Interviewer: The target is a DUF934 domain-containing protein from an unclassified Thiomonas.

Its sequence is: MKFIDSSRDPWVAHDPAAQQAGQAPAYALLALQDWLGLERSQRQQLSRGSRVGLVLPNDFEVEALEAELPALALLALQFPKWTDGRAYTQARLLRLRYRFAGELRATGQVLVDMLLPLARSGFDSAQLREDQDPLAARRALEFFPGHYQADARQPLQRPAGLAWAALAEAA

The starting nanobody, numbered sequentially, is: QVQLQESGGGLVQPGGSLRLSCAASGSVSSISQMGWYRQPPGKQREWVATIFSSGRTKYADSVKGRFAISRDNAKNTVYLQMNDLKPEDTAVYYCNAYWGGKFSWGQGTQVTVSS

Computed backbone of the complex, before any changes:
Amino acid sequence: MKFIDSSRDPWVAHDPAAQQAGQAPAYALLALQDWLGLERSQRQQLSRGSRVGLVLPNDFEVEALEAELPALALLALQFPKWTDGRAYTQARLLRLRYRFAGELRATGQVLVDMLLPLARSGFDSAQLREDQDPLAARRALEFFPGHYQADARQPLQRPAGLAWAALAEAA
Amino acid sequence: QVQLQESGGGLVQPGGSLRLSCAASGSVSSISQMGWYRQPPGKQREWVATIFSSGRTKYADSVKGRFAISRDNAKNTVYLQMNDLKPEDTAVYYCNAYWGGKFSWGQGTQVTVSS
Repeated sequence: MKFIDSSRDPWVAHDPAAQQAGQAPAYALLALQDWLGLERSQRQQLSRGSRVGLVLPNDFEVEALEAELPALALLALQFPKWTDGRAYTQARLLRLRYRFAGELRATGQVLVDMLLPLARSGFDSAQLREDQDPLAARRALEFFPGHYQADARQPLQRPAGLAWAALAEAA
Repeated sequence: QVQLQESGGGLVQPGGSLRLSCAASGSVSSISQMGWYRQPPGKQREWVATIFSSGRTKYADSVKGRFAISRDNAKNTVYLQMNDLKPEDTAVYYCNAYWGGKFSWGQGTQVTVSS
């Protein structure tokens, strides 16, 4: 489980109307509704030039996305309020039922106190709310054994939150 | 909610410069990215540049070295300094913002580079 550092995060919020080949960022983040509004050929063109990530509303039934999941590198799940549990349910379904292998990211009203349940639900990363103390976040993450990234030439991608499978059984 | 207003477009000769501005209003403290897109006449919209809250920048290859994106956090404004302008830079330029999983788009400002 890691928190997002805007000095290193590659994901660029992308205009769905921006369809010029070769003129897209390497990592393109779109709203779900904008992605679904694209024609299949437009989705394919963007996926050839970019890694694609989607921002999902927390009331979206993730089953409807099953056929799209293999083409997606990141799903950003929303917490409109820190007390709203629907994104935790989405994460568990994506990991356990649909076996999504990409990055699951918590966005919106994300507090340091949520890092434990986020890790247990299968999230890899969190974009903390602006007023959250990054030192407190790092201290909280030290409580969970993390995986070191492998050699930069041959990175190994491992999900944070080693307990997410156990969390799914508890749910 | 974030509203965006672009300004600074106009007519300029090749080799000239313009500075575009995009002022954000509303819930601006959460903005993690702002950027610029452009739509040339008769062509599809294309990405130009993005600036992150850290100050890190990214550019499309077609504008690297000629354009510079910057932000003034006190004014909640992003700028696009466009130098060595060419006729192919003629377009409507759109600003965007991203915050907490939400996207906003501006209305656009026209830039015309013509001799």

Designer: All structures and binding outcomes here are computed, with no experiments behind them.

Interviewer: The binder's Gly100, in CDR3, only grazes target Gln78 and Gly108. What's the likely effect of glutamate in place of Gly100?

Designer: Likely a gain in binding, so this becomes the baseline. Glutamate hydrogen-bonds to target Gln109, which probably outweighs a bond lost between binder Ser54 and the backbone of target Ser7.

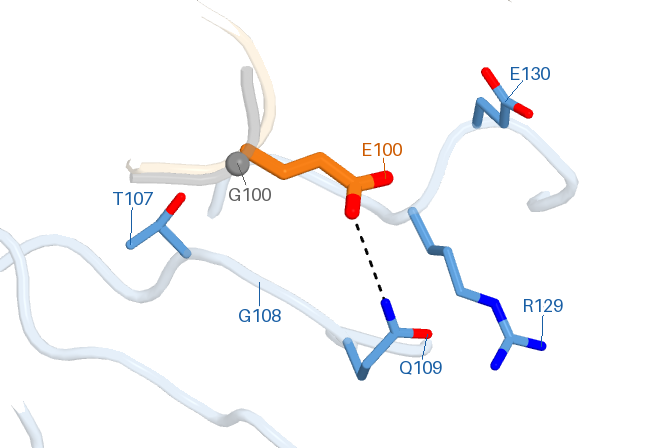
Glutamate (orange) in place of Gly100 (gray), with target residues including Gly108 and Gln109 in blue. These views use one predicted model apiece and draw its polar contacts as dashes; the discussion ignores those that don't recur across predictions.

Interviewer: Neighbouring Gly101 brushes target Val55, Gln78 and Thr107. Is binding diminished with asparagine in place of Gly101?

Designer: Yes, predicted binding is diminished, and the baseline stays. Asparagine packs against target Val55 and Gln78 and hydrogen-bonds to Thr107, but glycine's backbone freedom may be worth more.

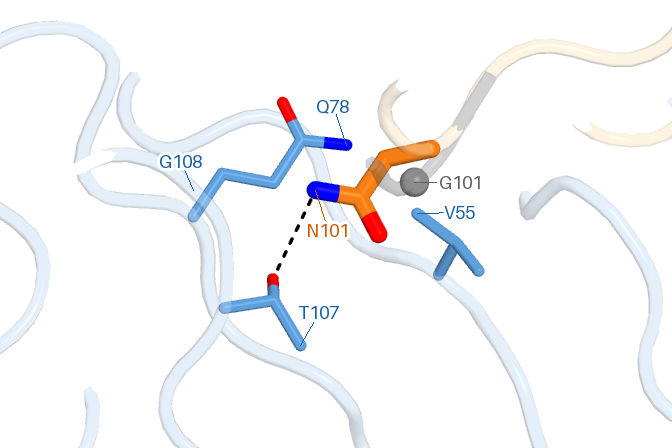
Asparagine in place of Gly101, with target Val55, Gln78 and Thr107.

Interviewer: Phe103 in CDR3 nestles among target Ala13, Leu29, Leu30, Ala31 and Val55. With leucine in place of Phe103, would binding suffer?

Designer: Yes, it is expected to suffer badly, and no reliable complex emerges. Leucine is hydrophobic too, but this nonpolar patch may need the flat ring.

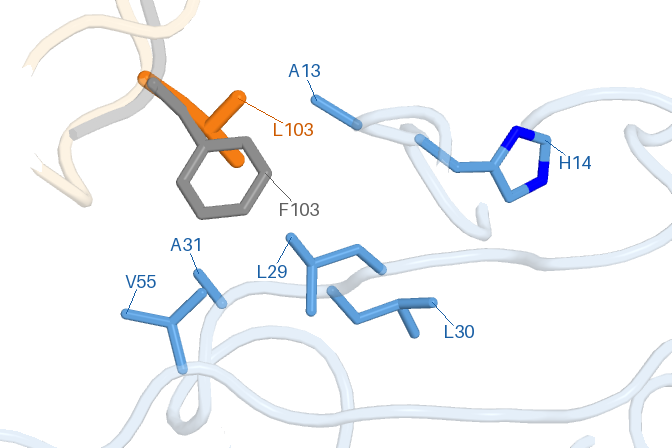
Leucine in place of Phe103, with target Ala13, Leu29 and Val55.

Interviewer: Thr50 in CDR2 rests against target Val12. What's the likely effect of valine in place of Thr50?

Designer: Likely a large loss. Valine keeps that contact, but binder Asn96 loses its hydrogen bond to the backbone of target Ala13. Threonine's hydroxyl may help organize the surrounding interface.

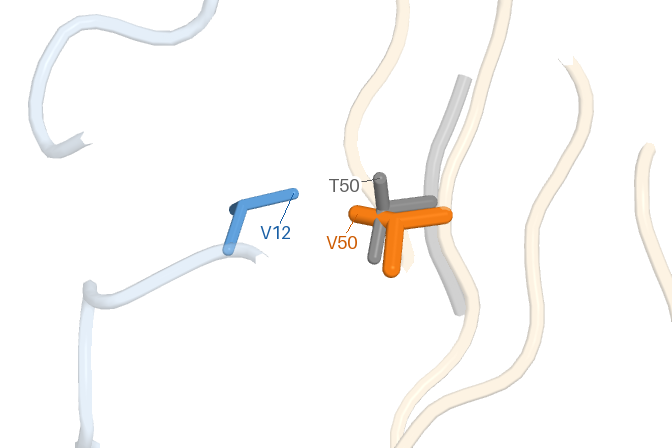
Valine in place of Thr50, with target Val12.

Interviewer: Ser54 in CDR2 lies against target Ser6 and Ser7, hydrogen-bonding to Ser6. Is binding diminished with tyrosine in place of Ser54?

Designer: Yes, sharply, in a prediction that cannot place the binder with confidence. The ring is perhaps too bulky for this close polar contact.

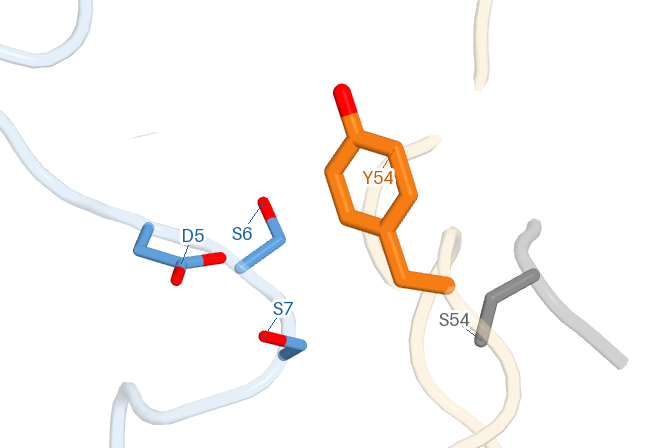
Tyrosine in place of Ser54, with target Asp5, Ser6 and Ser7.

Interviewer: Gln33 in CDR1 touches target Val12 and hydrogen-bonds to the backbone of Trp11 and Ala13. Would binding suffer with tyrosine in place of Gln33?

Designer: Yes, modelled binding suffers severely, leaving no trustworthy arrangement. Glutamine's amide both donates and accepts hydrogen bonds, in a geometry tyrosine probably cannot copy.

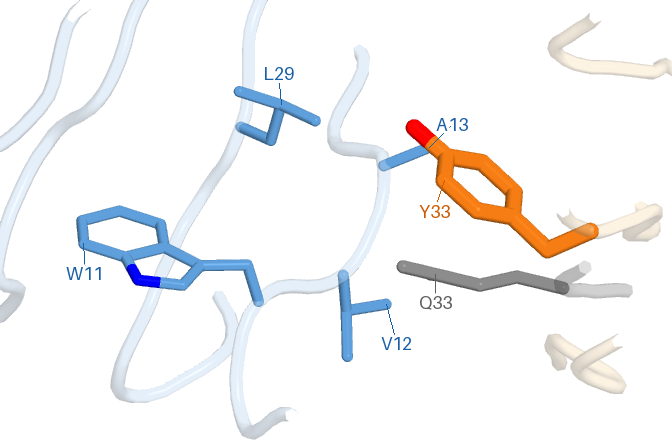
Tyrosine in place of Gln33, with target Trp11, Val12 and Ala13.

Interviewer: What's the likely effect of tyrosine in place of Phe103, on the target's patch around Leu29 and Val55?

Designer: Likely a steep loss, with the binder's position uncertain. The added hydroxyl may crowd the patch or be costly to bury.

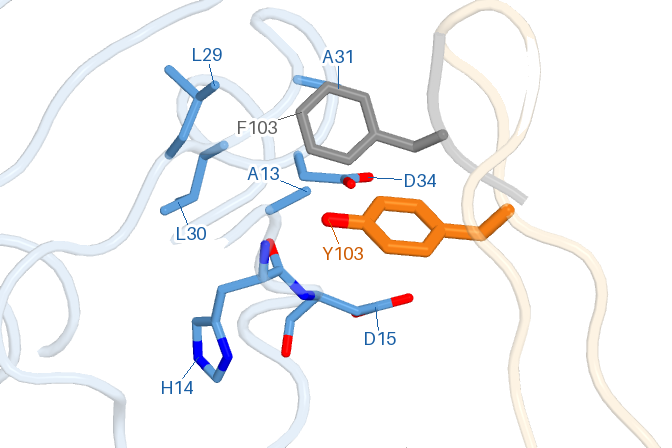
Tyrosine in place of Phe103, with target Ala13, Leu29 and Ala31.

Interviewer: Phe52 in CDR2 only skims target Ser6, Asp9, Trp11 and Val12. Is binding diminished with isoleucine in place of Phe52?

Designer: Yes, computed binding falls a long way, and no convincing complex forms. Such light contacts don't explain that, though the ring might support the loop's shape.

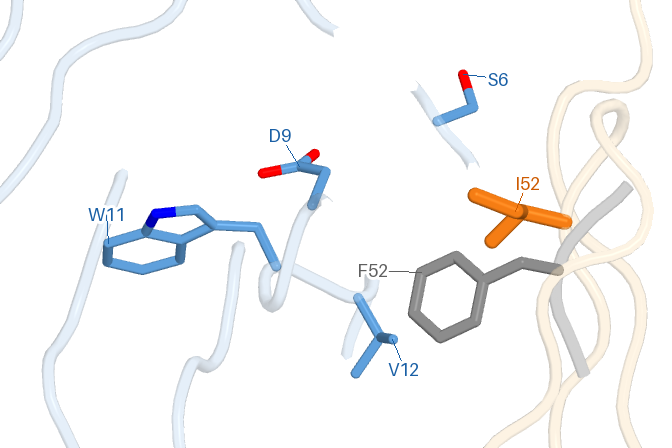
Isoleucine in place of Phe52, with target Asp9, Trp11 and Val12.

Interviewer: Arg56 in CDR2 lies along target Ser7 and Arg8 and hydrogen-bonds to the backbone of Ser6, Ser7 and Asp9. Would binding suffer with tyrosine in place of Arg56?

Designer: Yes, it is predicted to suffer greatly, with no dependable pose. Tyrosine presumably gives up those bonds without supplying a good substitute.

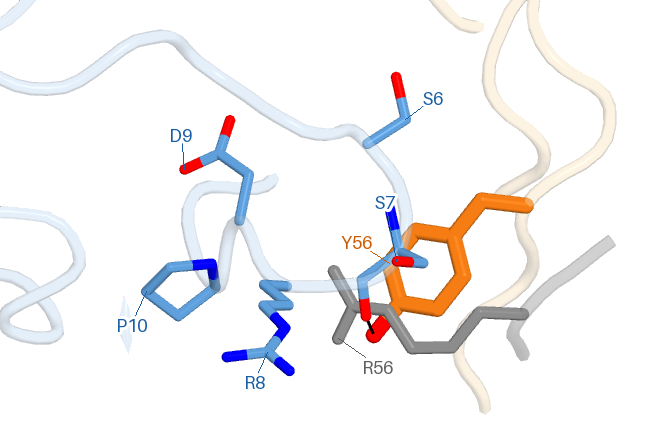
Tyrosine in place of Arg56, with target Ser7, Arg8 and Asp9.

Interviewer: What's the likely effect of leucine in place of Thr50, which touches target Val12?

Designer: Likely a heavy loss, and the docking is unresolved. Since valine also fares poorly, the position seems to need threonine's small, polar side chain despite its hydrophobic partner.

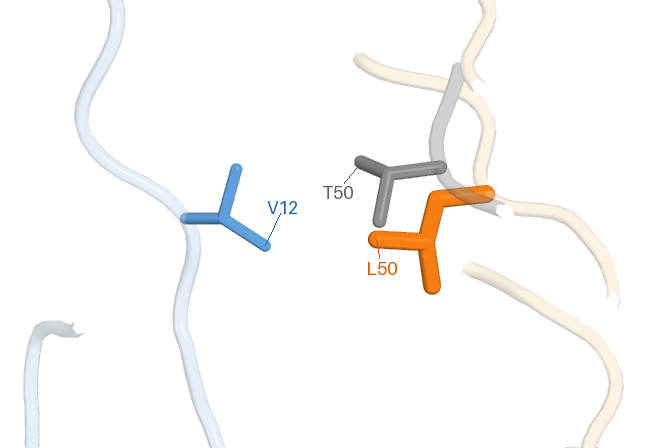
Leucine in place of Thr50, with target Val12.

Interviewer: Is binding diminished with isoleucine in place of Phe103, whose ring covers target Ala13, Leu29 and their neighbours?

Designer: Yes, predicted binding is greatly diminished, without a credible complex. As with leucine, a branched chain apparently cannot stand in for the ring.

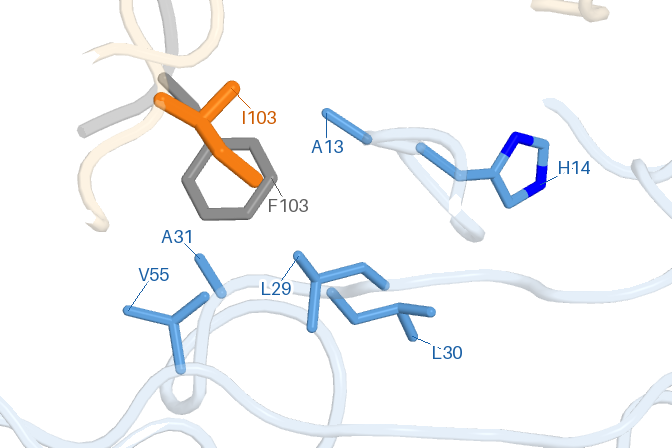
Isoleucine in place of Phe103, with target Ala13, Leu29 and Val55.

Interviewer: Asn96 in CDR3 hydrogen-bonds to the backbone of target Ala13. Would binding suffer with leucine in place of Asn96?

Designer: Yes, a large drop is expected. Leucine cannot make that bond and hardly reaches Ala13. Binder Tyr98 gains contact with target Val55, but the framework loses backbone bonds to target Gln19 and Gln23, suggesting a wider shift.

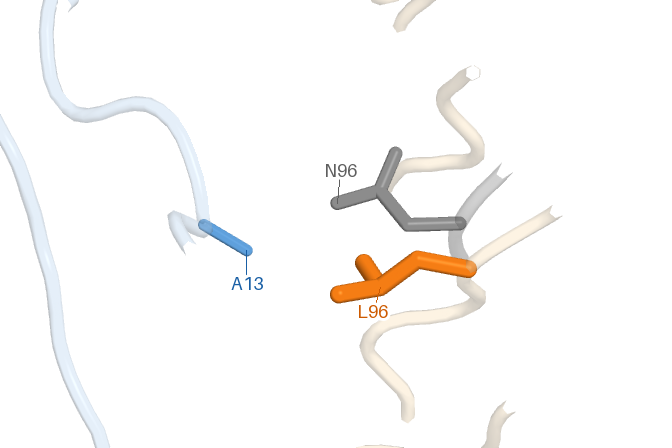
Leucine in place of Asn96, with target Ala13.

Interviewer: What's the likely effect of glutamate in place of Arg56, which bonds to the target backbone on either side of Arg8?

Designer: Likely a gain, and this swap joins Glu100 in the baseline. Glutamate forms a salt bridge with target Arg8, while binder Lys58 and Glu100 gain contacts with target Val12 and Gly108, respectively. Pairing opposite charges probably outweighs losing arginine's bonds and other contacts with target Ser6 and Gln19.

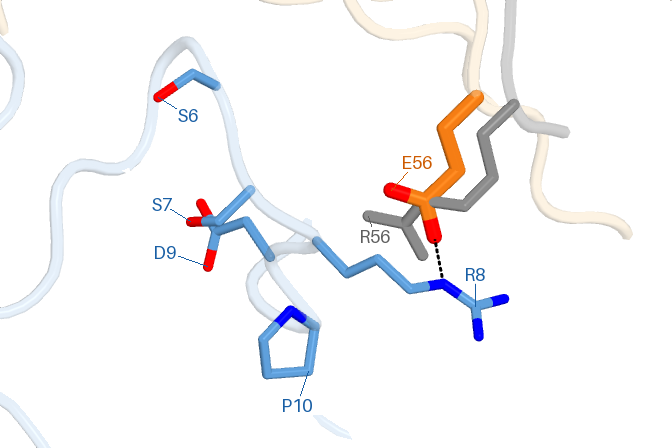
Glutamate in place of Arg56, with target Ser7, Arg8 and Asp9.

Interviewer: In this baseline, Phe103 covers the same nonpolar target patch. Is binding diminished with leucine in place of Phe103 now?

Designer: Yes, modelled binding again drops steeply, with no settled placement. The new salt bridge apparently cannot make up for the missing ring.

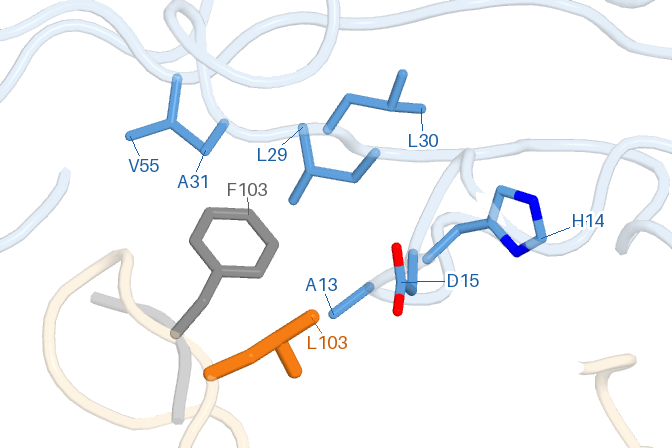
Leucine in place of Phe103, with target Leu29, Leu30 and Ala31.

Interviewer: Ser30 in CDR1 touches and hydrogen-bonds to target Glu130. Would binding suffer with alanine in place of Ser30?

Designer: No, it is predicted to hold steady, and the baseline keeps serine. Alanine loses the bond and most of the contact, so these probably contribute little.

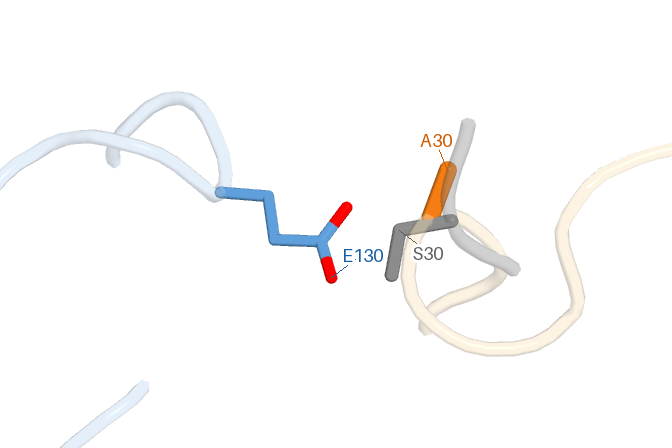
Alanine in place of Ser30, with target Glu130.

Interviewer: Ser32 in CDR1 just reaches target Gln127. What's the likely effect of glycine in place of Ser32?

Designer: Likely a large loss, with no reliable bound structure. That faint contact doesn't account for it, but glycine may make the loop too flexible.

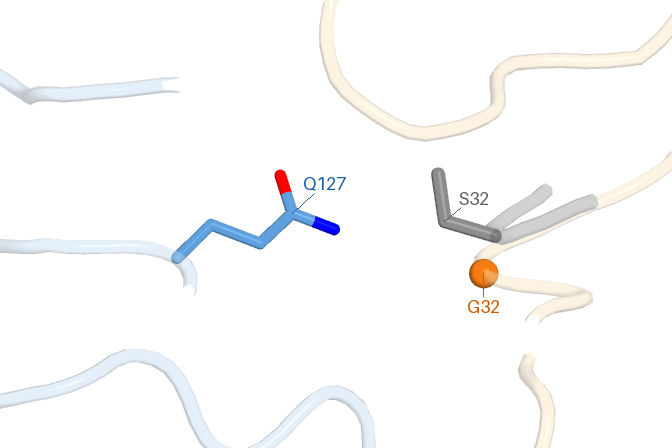
Glycine in place of Ser32, with target Gln127.

Interviewer: Is binding diminished with tryptophan in place of Phe103, against target Ala13, Leu29, Leu30, Ala31 and Val55?

Designer: Yes, computed binding is far weaker. Tryptophan keeps part of the patch but loses target Leu29 and Val55. Binder Ser30 also loses packing against target Glu130, as does binder Arg45 against target Asp15 and Ala17. The larger ring may push the binder out of position.

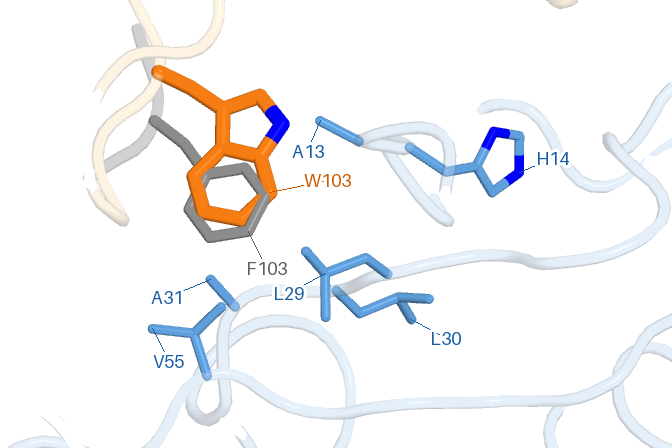
Tryptophan in place of Phe103, with target Ala13, Leu30 and Ala31.

Interviewer: Would binding suffer with asparagine in place of Ser32, which lightly touches target Gln127?

Designer: No, it is expected to hold steady, so the baseline stands. The contact remains faint. Unlike glycine, either small polar residue may keep the loop in shape.

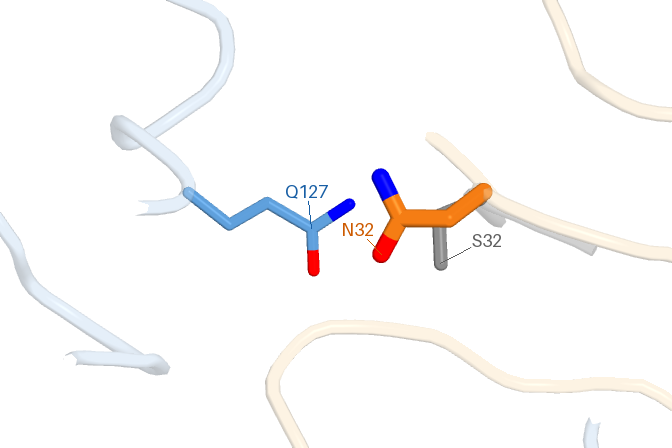
Asparagine in place of Ser32, with target Gln127.

Interviewer: Which design is best overall?

Designer: The one with glutamate in place of both Gly100 and Arg56. Its predicted binding is far better than the starting nanobody's, and its interface is modelled with confidence.

Its sequence is: QVQLQESGGGLVQPGGSLRLSCAASGSVSSISQMGWYRQPPGKQREWVATIFSSGETKYADSVKGRFAISRDNAKNTVYLQMNDLKPEDTAVYYCNAYWEGKFSWGQGTQVTVSS

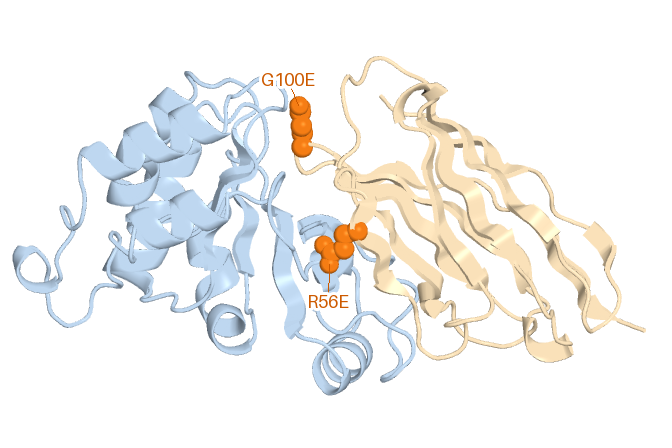
The final complex, with the target pale blue, the binder pale orange, and the Glu56 and Glu100 side chains as orange spheres.

Interviewer: What does this target want from a binder?

Designer: The predictions favor glutamate at binder position 56, pairing with target Arg8, and at 100, hydrogen-bonding to target Gln109. They favor phenylalanine at 103 for the nonpolar patch, over both branched chains and larger rings. They also favor the amides of binder Gln33 and Asn96 for the target backbone around Ala13, and threonine at 50 beside target Val12. Binder Tyr98 and framework Tyr37, Arg45, Trp47 and Trp105 make further contacts, though no swap tests their importance.

On the binder, the predictions argue against tyrosine at 33, 54 or 56, and against trading polar Thr50 or Asn96 for hydrophobic residues. They also favor keeping Phe52, Gly101 and a small polar residue at 32, which make only modest contact with the target but may shape the binding loops.